Scientist: The target is the RutC family protein YoaB from Bacillariophycidae: MPITRLGTDANPNMASAVVHNGILTTMGVIDVTKDANLEQQAQNILDKIDALLKEGGTDKSKLLTANIWLKDIGRDFAPFNTVWQKWILPDNKPIRACVEANLAFPQLLVEIQVTAAVE

The starting antibody Fv, numbered sequentially along each chain, is: VH: EVKLEESGGGLVQPGGSMKLSCVASGFSVSNAGMNWVRQSPEKGLDWVAEIFTTGDKIVTHYAESVKGRFTISRDDSKNSVYLQMNNLRPEDTGIYYCTPEKSFKIYWGQGTLVTVSA VL: DVVMTQTPLSLPVSLGDQASISCRSSQSLFYGYLDEALHWFLQKPGQSPKLLIYKASERFSGVPERFSGSGSGTDFTLKISRVEAEDLGVYFCSQSVGEKMTFGGGTKLEIK

This is the structural model for those sequences.
């Protein structure tokens, strides 16, 4: 099966997403805005995921998996879940892992990576 | 409307100290990435320091040329940012700007001149 | 550190000309998908810098449509479609994602 890569020209270190065997996998999506709180970062990231899924020929009704890294899970798990619950489709929920991790830049509070079925 | 007023500059001898102030209005300094940037003919625009809040922590960073000599601080109740400058050198001479960053937009005050005479 | 390199250093023009200024970063600025913290400023004589473009291509409020920003990753361009006298001055690019904000060396737009 061929591998399709999206967004290969913008970053010399990575693609924005890949499609292989009917599955689209995104990069870890972040929001680098220094004045965004957790809820704003989460919403901005989910909007970007919507755009990236659409670019890949799919949408959030076809989500399979989600990985979520929070800078401070004790503080942010509940407010993250509020934004997340509004965004997902109740009948098409992905499986999810949500854990704590240090992130690449000091302003980052959350990073999200998803997979979705294509077709 | 974002407004910024820098003050505290002047003439100082090498080895001296000076404290700059930036009073902001139209936004909270606790909700922006606050920077000091200086400008001189020799070096152009030269970032000095930043202070911002991420989650519940305050983060500061400094240019290598000023580490250990300069301290950025913030007083949220006065909506103000400060730059304490110690052990000043002639190469610290320049116009110092307070430059908040909000939603990728960068704002500039009118600047305050610091002259470190040799 | 991310080094920002501007070309040209001086750009002589006639009024009404198109002008084009290049800014190159030493590292990709494409960190957050659809977001790049790349800015363009104009500093007129005797004034502080003023924001023209943010996020590589977004015009700040009140900036005329003759200014446009483009590019992604490491190569960015500011274009002025028809230069007016009020556009003269020094143009700077900058990036602001990591711990250090860094600036280009400036491009002086001046009358031939």
């Amino acid at each position: 099966m061929p591998i399709t890569r999206l967004g290969t020209d913008a970053n010399p270190n990575m693609a924005s997403a890949v499609v292989h065997n009917g599955i689209l996998t995104t990069m870890g999506v972040i929001d680098v805005t220094k004045d965004a709180n957790l809820e704003q970062q989460a919403q901005n990231i989910l909007d970007k995921i919507d755009a990236l899924l659409k670019e890949g020929g799919t949408d959030k009704s076809k989500l399979l998996t989600a990985n979520i890294w929070l800078k401070d899970i004790g503080r942010d798990f509940a407010p993250f879940n509020t934004v997340w619950q509004k965004w997902i489709l109740p009948d098409n929920k992905p499986i999810r892992a949500c854990v704590e991790a240090n992130l690449a830049f000091p302003q980052l509070l959350v990073e999200i990576q998803v997979t979705a079925a294509v077709e | 409307e974002v407004k910024l007023e820098e003050s505290g500059g002047g003439l100082v001898q090498p080895g001296g100290s000076m404290k700059l102030s930036c009073v902001a209005s139209g936004f909270s300094v606790s909700n922006a990435g606050m920077n000091w940037v200086r400008q001189s003919p020799e070096k152009g625009l030269d970032w000095v320091a930043e202070i911002f809040t991420t989650g519940d922590k305050i983060v500061t960073h400094y240019a290598e040329s000023v580490k250990g000599r300069f301290t950025i601080s913030r007083d949220d109740s006065k909506n103000s940012v400060y730059l304490q400058m110690n052990n000043l050198r002639p190469e610290d001479t320049g116009i110092y700007y307070c430059t908040p960053e909000k939603s990728f937009k960068i704002y500039w005050g009118q600047g305050t001149l610091v002259t470190v005479s040799a | 550190d991310v080094v920002m390199t501007q070309t040209p250093l001086s750009l002589p023009v006639s009024l009404g000309d198109q002008a084009s200024i290049s800014c190159r970063s030493s590292q990709s600025l494409f960190y957050g998908y659809l977001d790049e913290a790349l800015h363009w400023f104009l500093q007129k004589p005797g004034q502080s810098p003023k924001l023209l473009i943010y996020k590589a291509s977004e015009r700040f409020s009140g900036v005329p449509e003759r200014f446009s920003g483009s590019g992604s990753g490491t190569d960015f361009t500011l274009k002025i479609s028809r230069v007016e006298a009020e556009d003269l001055g020094v143009y700077f690019c900058s990036q602001s994602v990591g711990e250090k904000m860094t600036f280009g060396g400036g491009t002086k737009l001046e009358i031939k």

Colleague: All structures here, and all gains or losses in binding, are computed rather than measured.

Scientist: Light-chain Asp35 forms a salt bridge with target Lys48, and light-chain Gly98 a backbone hydrogen bond with target Lys34. With Asp35Gly and Gly98Ser, does the variant hold on as well as before?

Colleague: No, it is predicted to hold less well, so the start remains the reference. Ser98 keeps the backbone bond, but Gly35 makes no lasting contact. Light-chain Glu36 pairs with Lys48 instead, apparently without making up the loss.

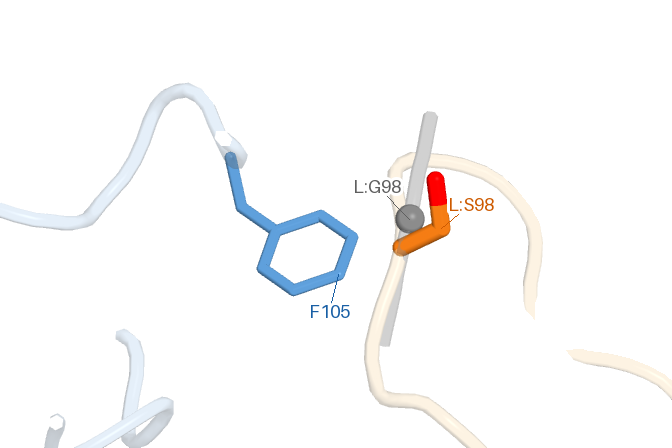
Light-chain Gly98Ser near target Phe105, with the old side chain gray, the new one orange and target residues blue. In every panel, a dashed line is a polar contact in that particular model; only those that persist from model to model count as bonds in the text.

Scientist: Heavy-chain Asp56 pairs with target Arg75, close to target Asp72. Light-chain Phe30 lies against target Ala10 and Asn11. Does binding survive Asp56Ser with Phe30Leu intact?

Colleague: No, modelled binding weakens. Ser56 gives up the salt bridge, and Leu30 holds only Ala10. Either loss could be responsible.

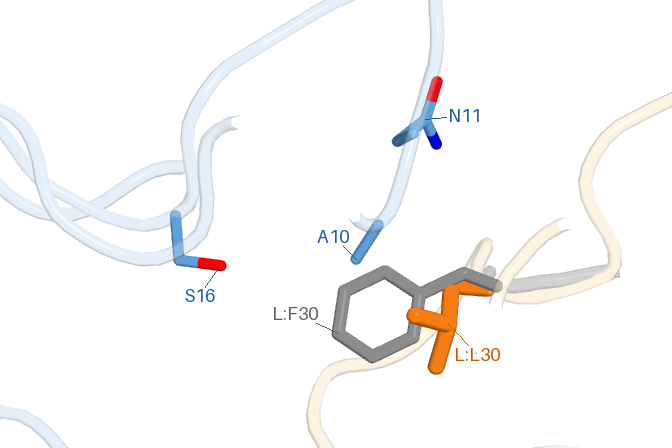
Light-chain Phe30Leu beside target Ala10, Asn11 and Ser16.

Scientist: Heavy-chain Gly55 grazes target Arg75 and Leu109, while light-chain Tyr31 rests on target Phe105. Would Gly55Asn with Tyr31Trp beat the reference?

Colleague: Probably not; they come out about even, and the reference stays. Asn55 hydrogen-bonds to target Asp72 and Trp31 adds target Met14, but heavy-chain Thr54 loses its bond to target Pro106. The changes may cancel.

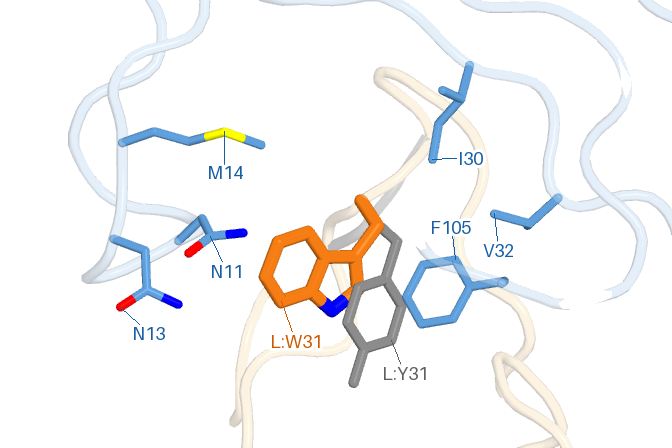
Light-chain Tyr31Trp among target Met14, Ile30, Val32 and Phe105.

Scientist: Light-chain Leu34 brushes target Ala51, and light-chain Gly98 bonds to target Lys34. What follows from Leu34Ile with Gly98Lys?

Colleague: Reduced binding is predicted. Ile34 finds no steady partner, and Lys98 leans on target Phe105 but loses the backbone bond. A positive charge may be unwelcome so near Lys34.

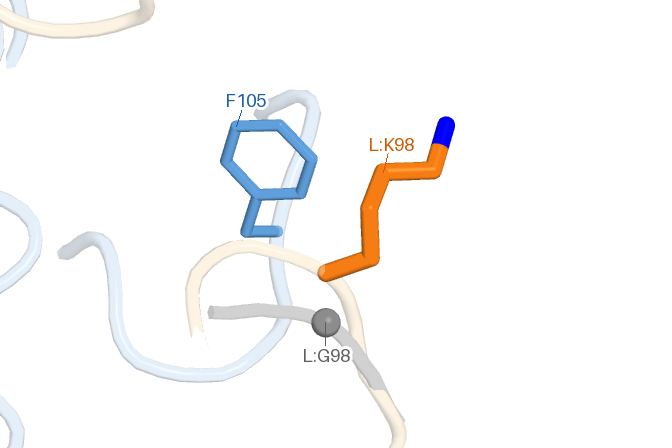
Light-chain Gly98Lys beside target Phe105.

Scientist: Light-chain Ser28 hydrogen-bonds to the target's Ala10 backbone and touches Pro12; light-chain Phe30 covers Ala10 and Asn11. Does Ser28Asp with Phe30Leu weaken binding?

Colleague: Yes, in the predictions. Asp28 keeps Pro12 but loses the bond, perhaps because it lacks serine's hydroxyl donor. Leu30 bonds to Asn11 through its backbone but no longer packs against it. Nearby light-chain Tyr33 also lets go of target Lys48, Leu52 and Glu55.

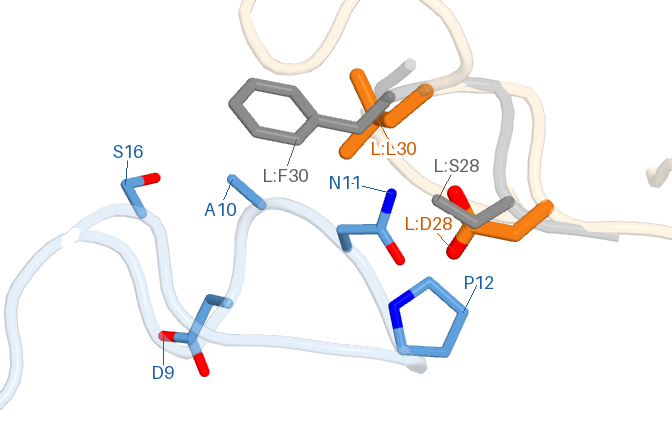
Light-chain Ser28Asp and Phe30Leu around target Asp9, Ala10, Asn11 and Pro12.

Scientist: Heavy-chain Phe52 sits against target Pro106 and Gln107, and heavy-chain Thr54 bonds to the Pro106 backbone. Is Phe52Leu with Thr54Val likely to strengthen binding?

Colleague: Yes, that is the prediction, and this variant becomes the reference. Leu52 makes only glancing contact, but Val54 nestles against target Pro106, Gln107 and Leu109. Replacing a hydroxyl with a methyl plausibly suits this largely nonpolar patch, though the pair shares the credit.

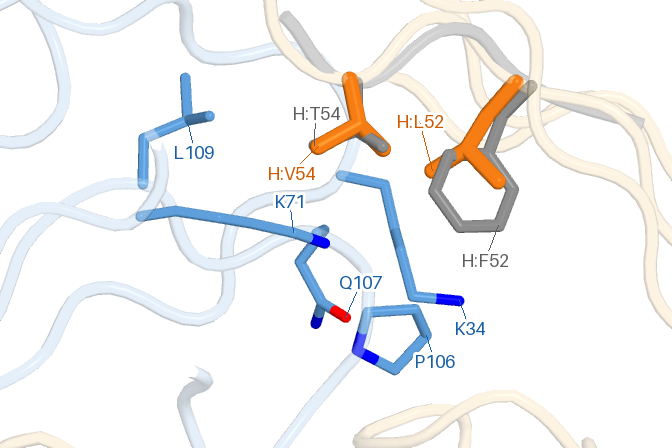
Heavy-chain Phe52Leu and Thr54Val near target Lys34, Pro106, Gln107 and Leu109.

Scientist: Heavy-chain Val54 now occupies that patch, while light-chain Leu34 still just reaches target Ala51. Does a variant with Val54Glu and Leu34Arg hold on as well?

Colleague: No, its predicted hold is far weaker. Glu54 forms a salt bridge with target Lys71, and Arg34 one with target Glu55, but the packing at 54 on the patch is gone. Exposed ion pairs compete with water and may repay little of that loss.

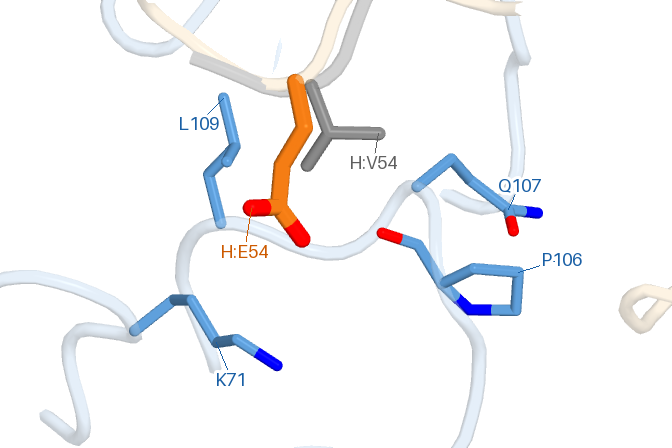
Heavy-chain Val54Glu with target Lys71, Pro106, Gln107 and Leu109.

Scientist: Heavy-chain Gly33 hardly touches target Lys34. Light-chain Val97 contacts target Phe105 and makes a backbone bond to Gln107. Does binding survive Gly33Ala with Val97Leu?

Colleague: Yes, and it is predicted to improve, making this the reference. Ala33 packs against Lys34, while the longer Leu97 keeps both contacts and reaches target Val32. Both probably fill small gaps without disturbing polar bonds.

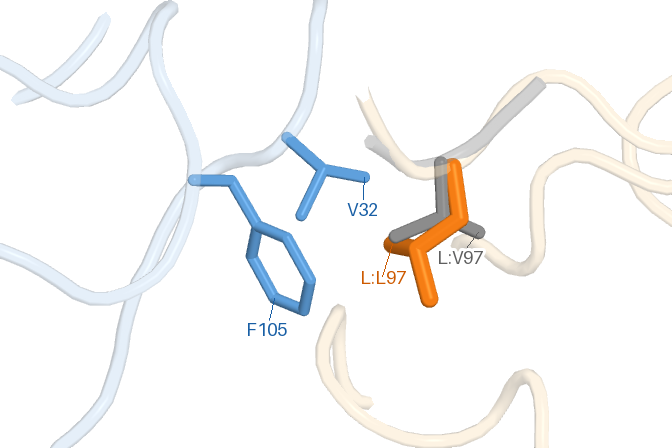
Light-chain Val97Leu with target Val32 and Phe105.

Scientist: In this reference, light-chain Tyr31 touches target Met14 and Phe105 and hydrogen-bonds to Asn13. Light-chain Leu34 skims target Lys48 and Ala51. Would Tyr31Val with Leu34Val do better?

Colleague: Most likely, yes; it ranks higher and becomes the reference. Val31 keeps only Phe105, but Val34 packs against Lys48 and bonds to it through its backbone. Smaller side chains may let the loop settle better, although several contacts disappear and the explanation is uncertain.

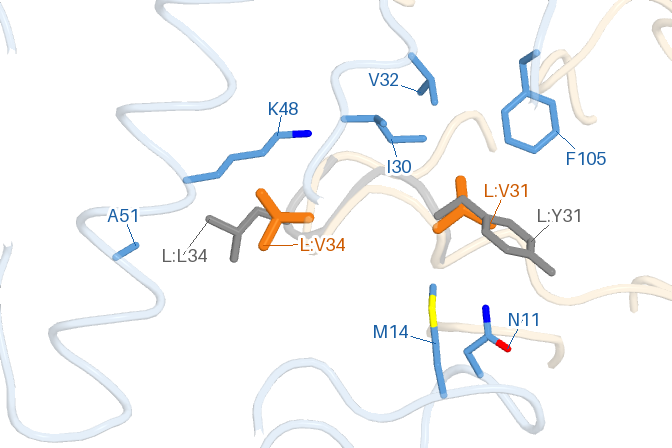
Light-chain Tyr31Val and Leu34Val near target Met14, Lys48, Ala51 and Phe105.

Scientist: Light-chain Ser28 bonds to target Ala10 and touches Asn11, and light-chain Gly98 still bonds to target Lys34. What is the consequence of Ser28Arg with Gly98Ser?

Colleague: Greatly reduced binding, as modelled. Ser98 keeps its bond and adds target Phe105. Arg28 loses the Ala10 bond, however, and light-chain Phe30 loses its hold on Ala10 and Asn11. Arginine may be too bulky to seat against this target loop.

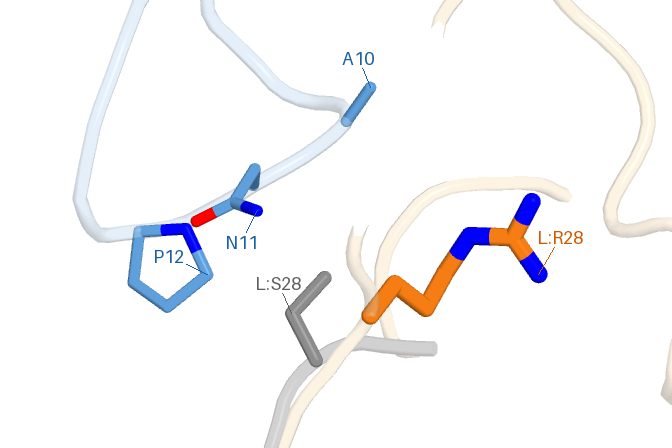
Light-chain Ser28Arg beside target Ala10, Asn11 and Pro12.

Scientist: Heavy-chain Leu52 lightly touches target Lys34 and Gln107. Light-chain Phe30 rests on target Ala10, with a backbone bond to Asn11. Does Leu52Trp with Phe30Asp weaken binding?

Colleague: Yes, the predicted drop is large. Yet Trp52 packs against target Lys34, Pro106 and Gln107, and Asp30 keeps both contacts. Light-chain Gly32 loses its bond to target Lys48, but the contacts hardly explain such a fall. Shielding aspartate from water could be costly.

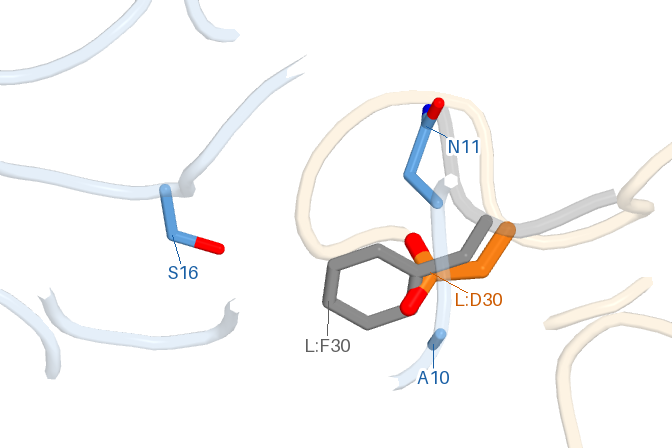
Light-chain Phe30Asp beside target Ala10, Asn11 and Ser16.

Scientist: Heavy-chain Val54 covers target Pro106, Gln107 and Leu109, and heavy-chain Lys102 pairs with target Asp35. Is Val54Arg with Lys102Arg likely to strengthen binding?

Colleague: No, binding is expected to be much weaker. Arg54 keeps the packing and bonds to the Pro106 backbone, but brings charge to a largely nonpolar patch near target Lys71. Arg102 loses the salt bridge, suggesting that matching charge alone is not enough.

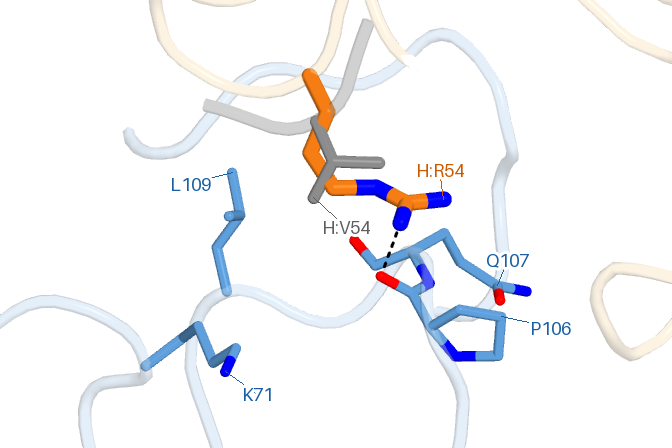
Heavy-chain Val54Arg with target Lys71, Pro106, Gln107 and Leu109.

Scientist: Heavy-chain Phe104 spans target Val32 and Thr33, and light-chain Gly98 has its bond to target Lys34. With Phe104Val and Gly98Phe, does the variant hold on as well?

Colleague: No, its computed binding is weaker. Val104 reaches only Thr33, and Phe98 trades the backbone bond for contact with target Phe105. Valine may be too short at one site and phenylalanine too large at the other.

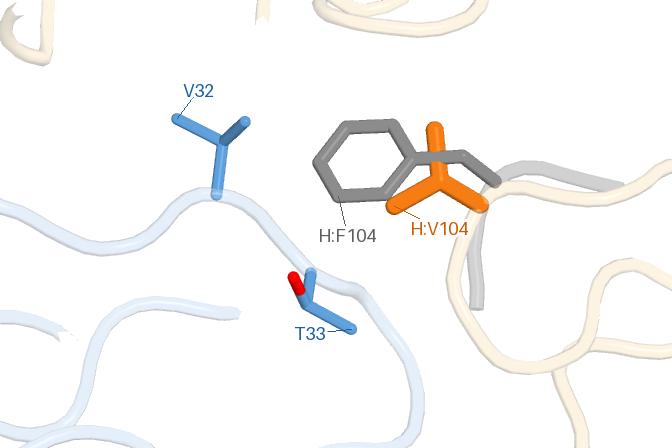
Heavy-chain Phe104Val with target Val32 and Thr33.

Scientist: Heavy-chain Gly55 grazes target Arg75 and Leu109. Light-chain Tyr33 touches target Ser16, Lys48 and Leu52 and hydrogen-bonds to Glu55. Does binding survive Gly55Ala with Tyr33Asn intact?

Colleague: Yes, predicted binding is about the same, and the reference stays. Ala55 meets Arg75, Asn33 shifts to target Ile30 and Val32, and heavy-chain Asp56 regains its salt bridge with Arg75. These gains may offset the tyrosine's lost contacts.

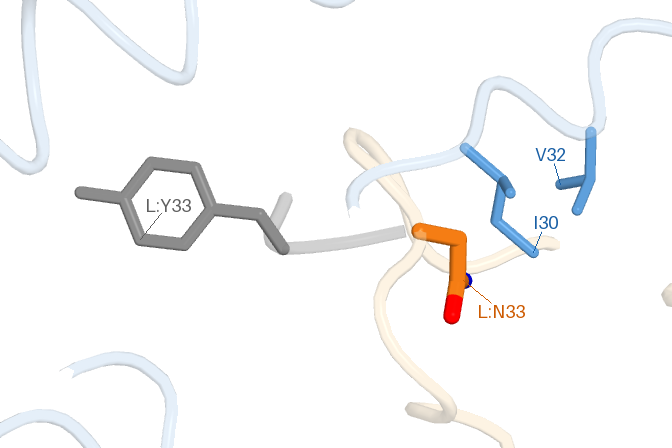
Light-chain Tyr33Asn near target Ile30 and Val32, with the old binder laid onto the new pose.

Scientist: Which design comes out best overall?

Colleague: The one combining heavy-chain Gly33Ala, Phe52Leu and Thr54Val with light-chain Tyr31Val, Leu34Val and Val97Leu. It is predicted to bind far better than the start, with a confidently modelled interface: VH: EVKLEESGGGLVQPGGSMKLSCVASGFSVSNAAMNWVRQSPEKGLDWVAEILTVGDKIVTHYAESVKGRFTISRDDSKNSVYLQMNNLRPEDTGIYYCTPEKSFKIYWGQGTLVTVSA VL: DVVMTQTPLSLPVSLGDQASISCRSSQSLFVGYVDEALHWFLQKPGQSPKLLIYKASERFSGVPERFSGSGSGTDFTLKISRVEAEDLGVYFCSQSLGEKMTFGGGTKLEIK

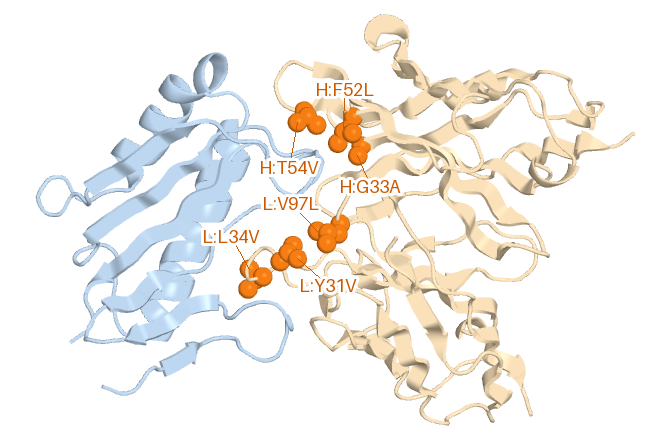
The final complex, with the target pale blue, the binder pale orange and side chains that differ from the start as orange spheres.

Scientist: So what does this target want from a binder?

Colleague: The predictions favor modest nonpolar side chains: heavy-chain Val54 on target Pro106, Gln107 and Leu109, heavy-chain Ala33 against target Lys34, and light-chain Val34 against target Lys48. Around target Val32 and Phe105, they favor light-chain Val31 and Leu97 with the aromatic heavy-chain Phe104.

They also favor keeping the polar anchors. Heavy-chain Glu50 and Lys102 pair with target Lys34 and Asp35, light-chain Gly98 bonds to Lys34, and light-chain Ser28 and Phe30 hold the target's Ala10–Asn11 loop. Heavy-chain 55 and light-chain 33 look more tolerant.

Avoid charge at heavy-chain 54 or light-chain 28 and 30, and replacing light-chain Gly98. Since substitutions come in pairs, these individual preferences are inferences, but extra salt bridges or contacts alone do not guarantee better predicted binding.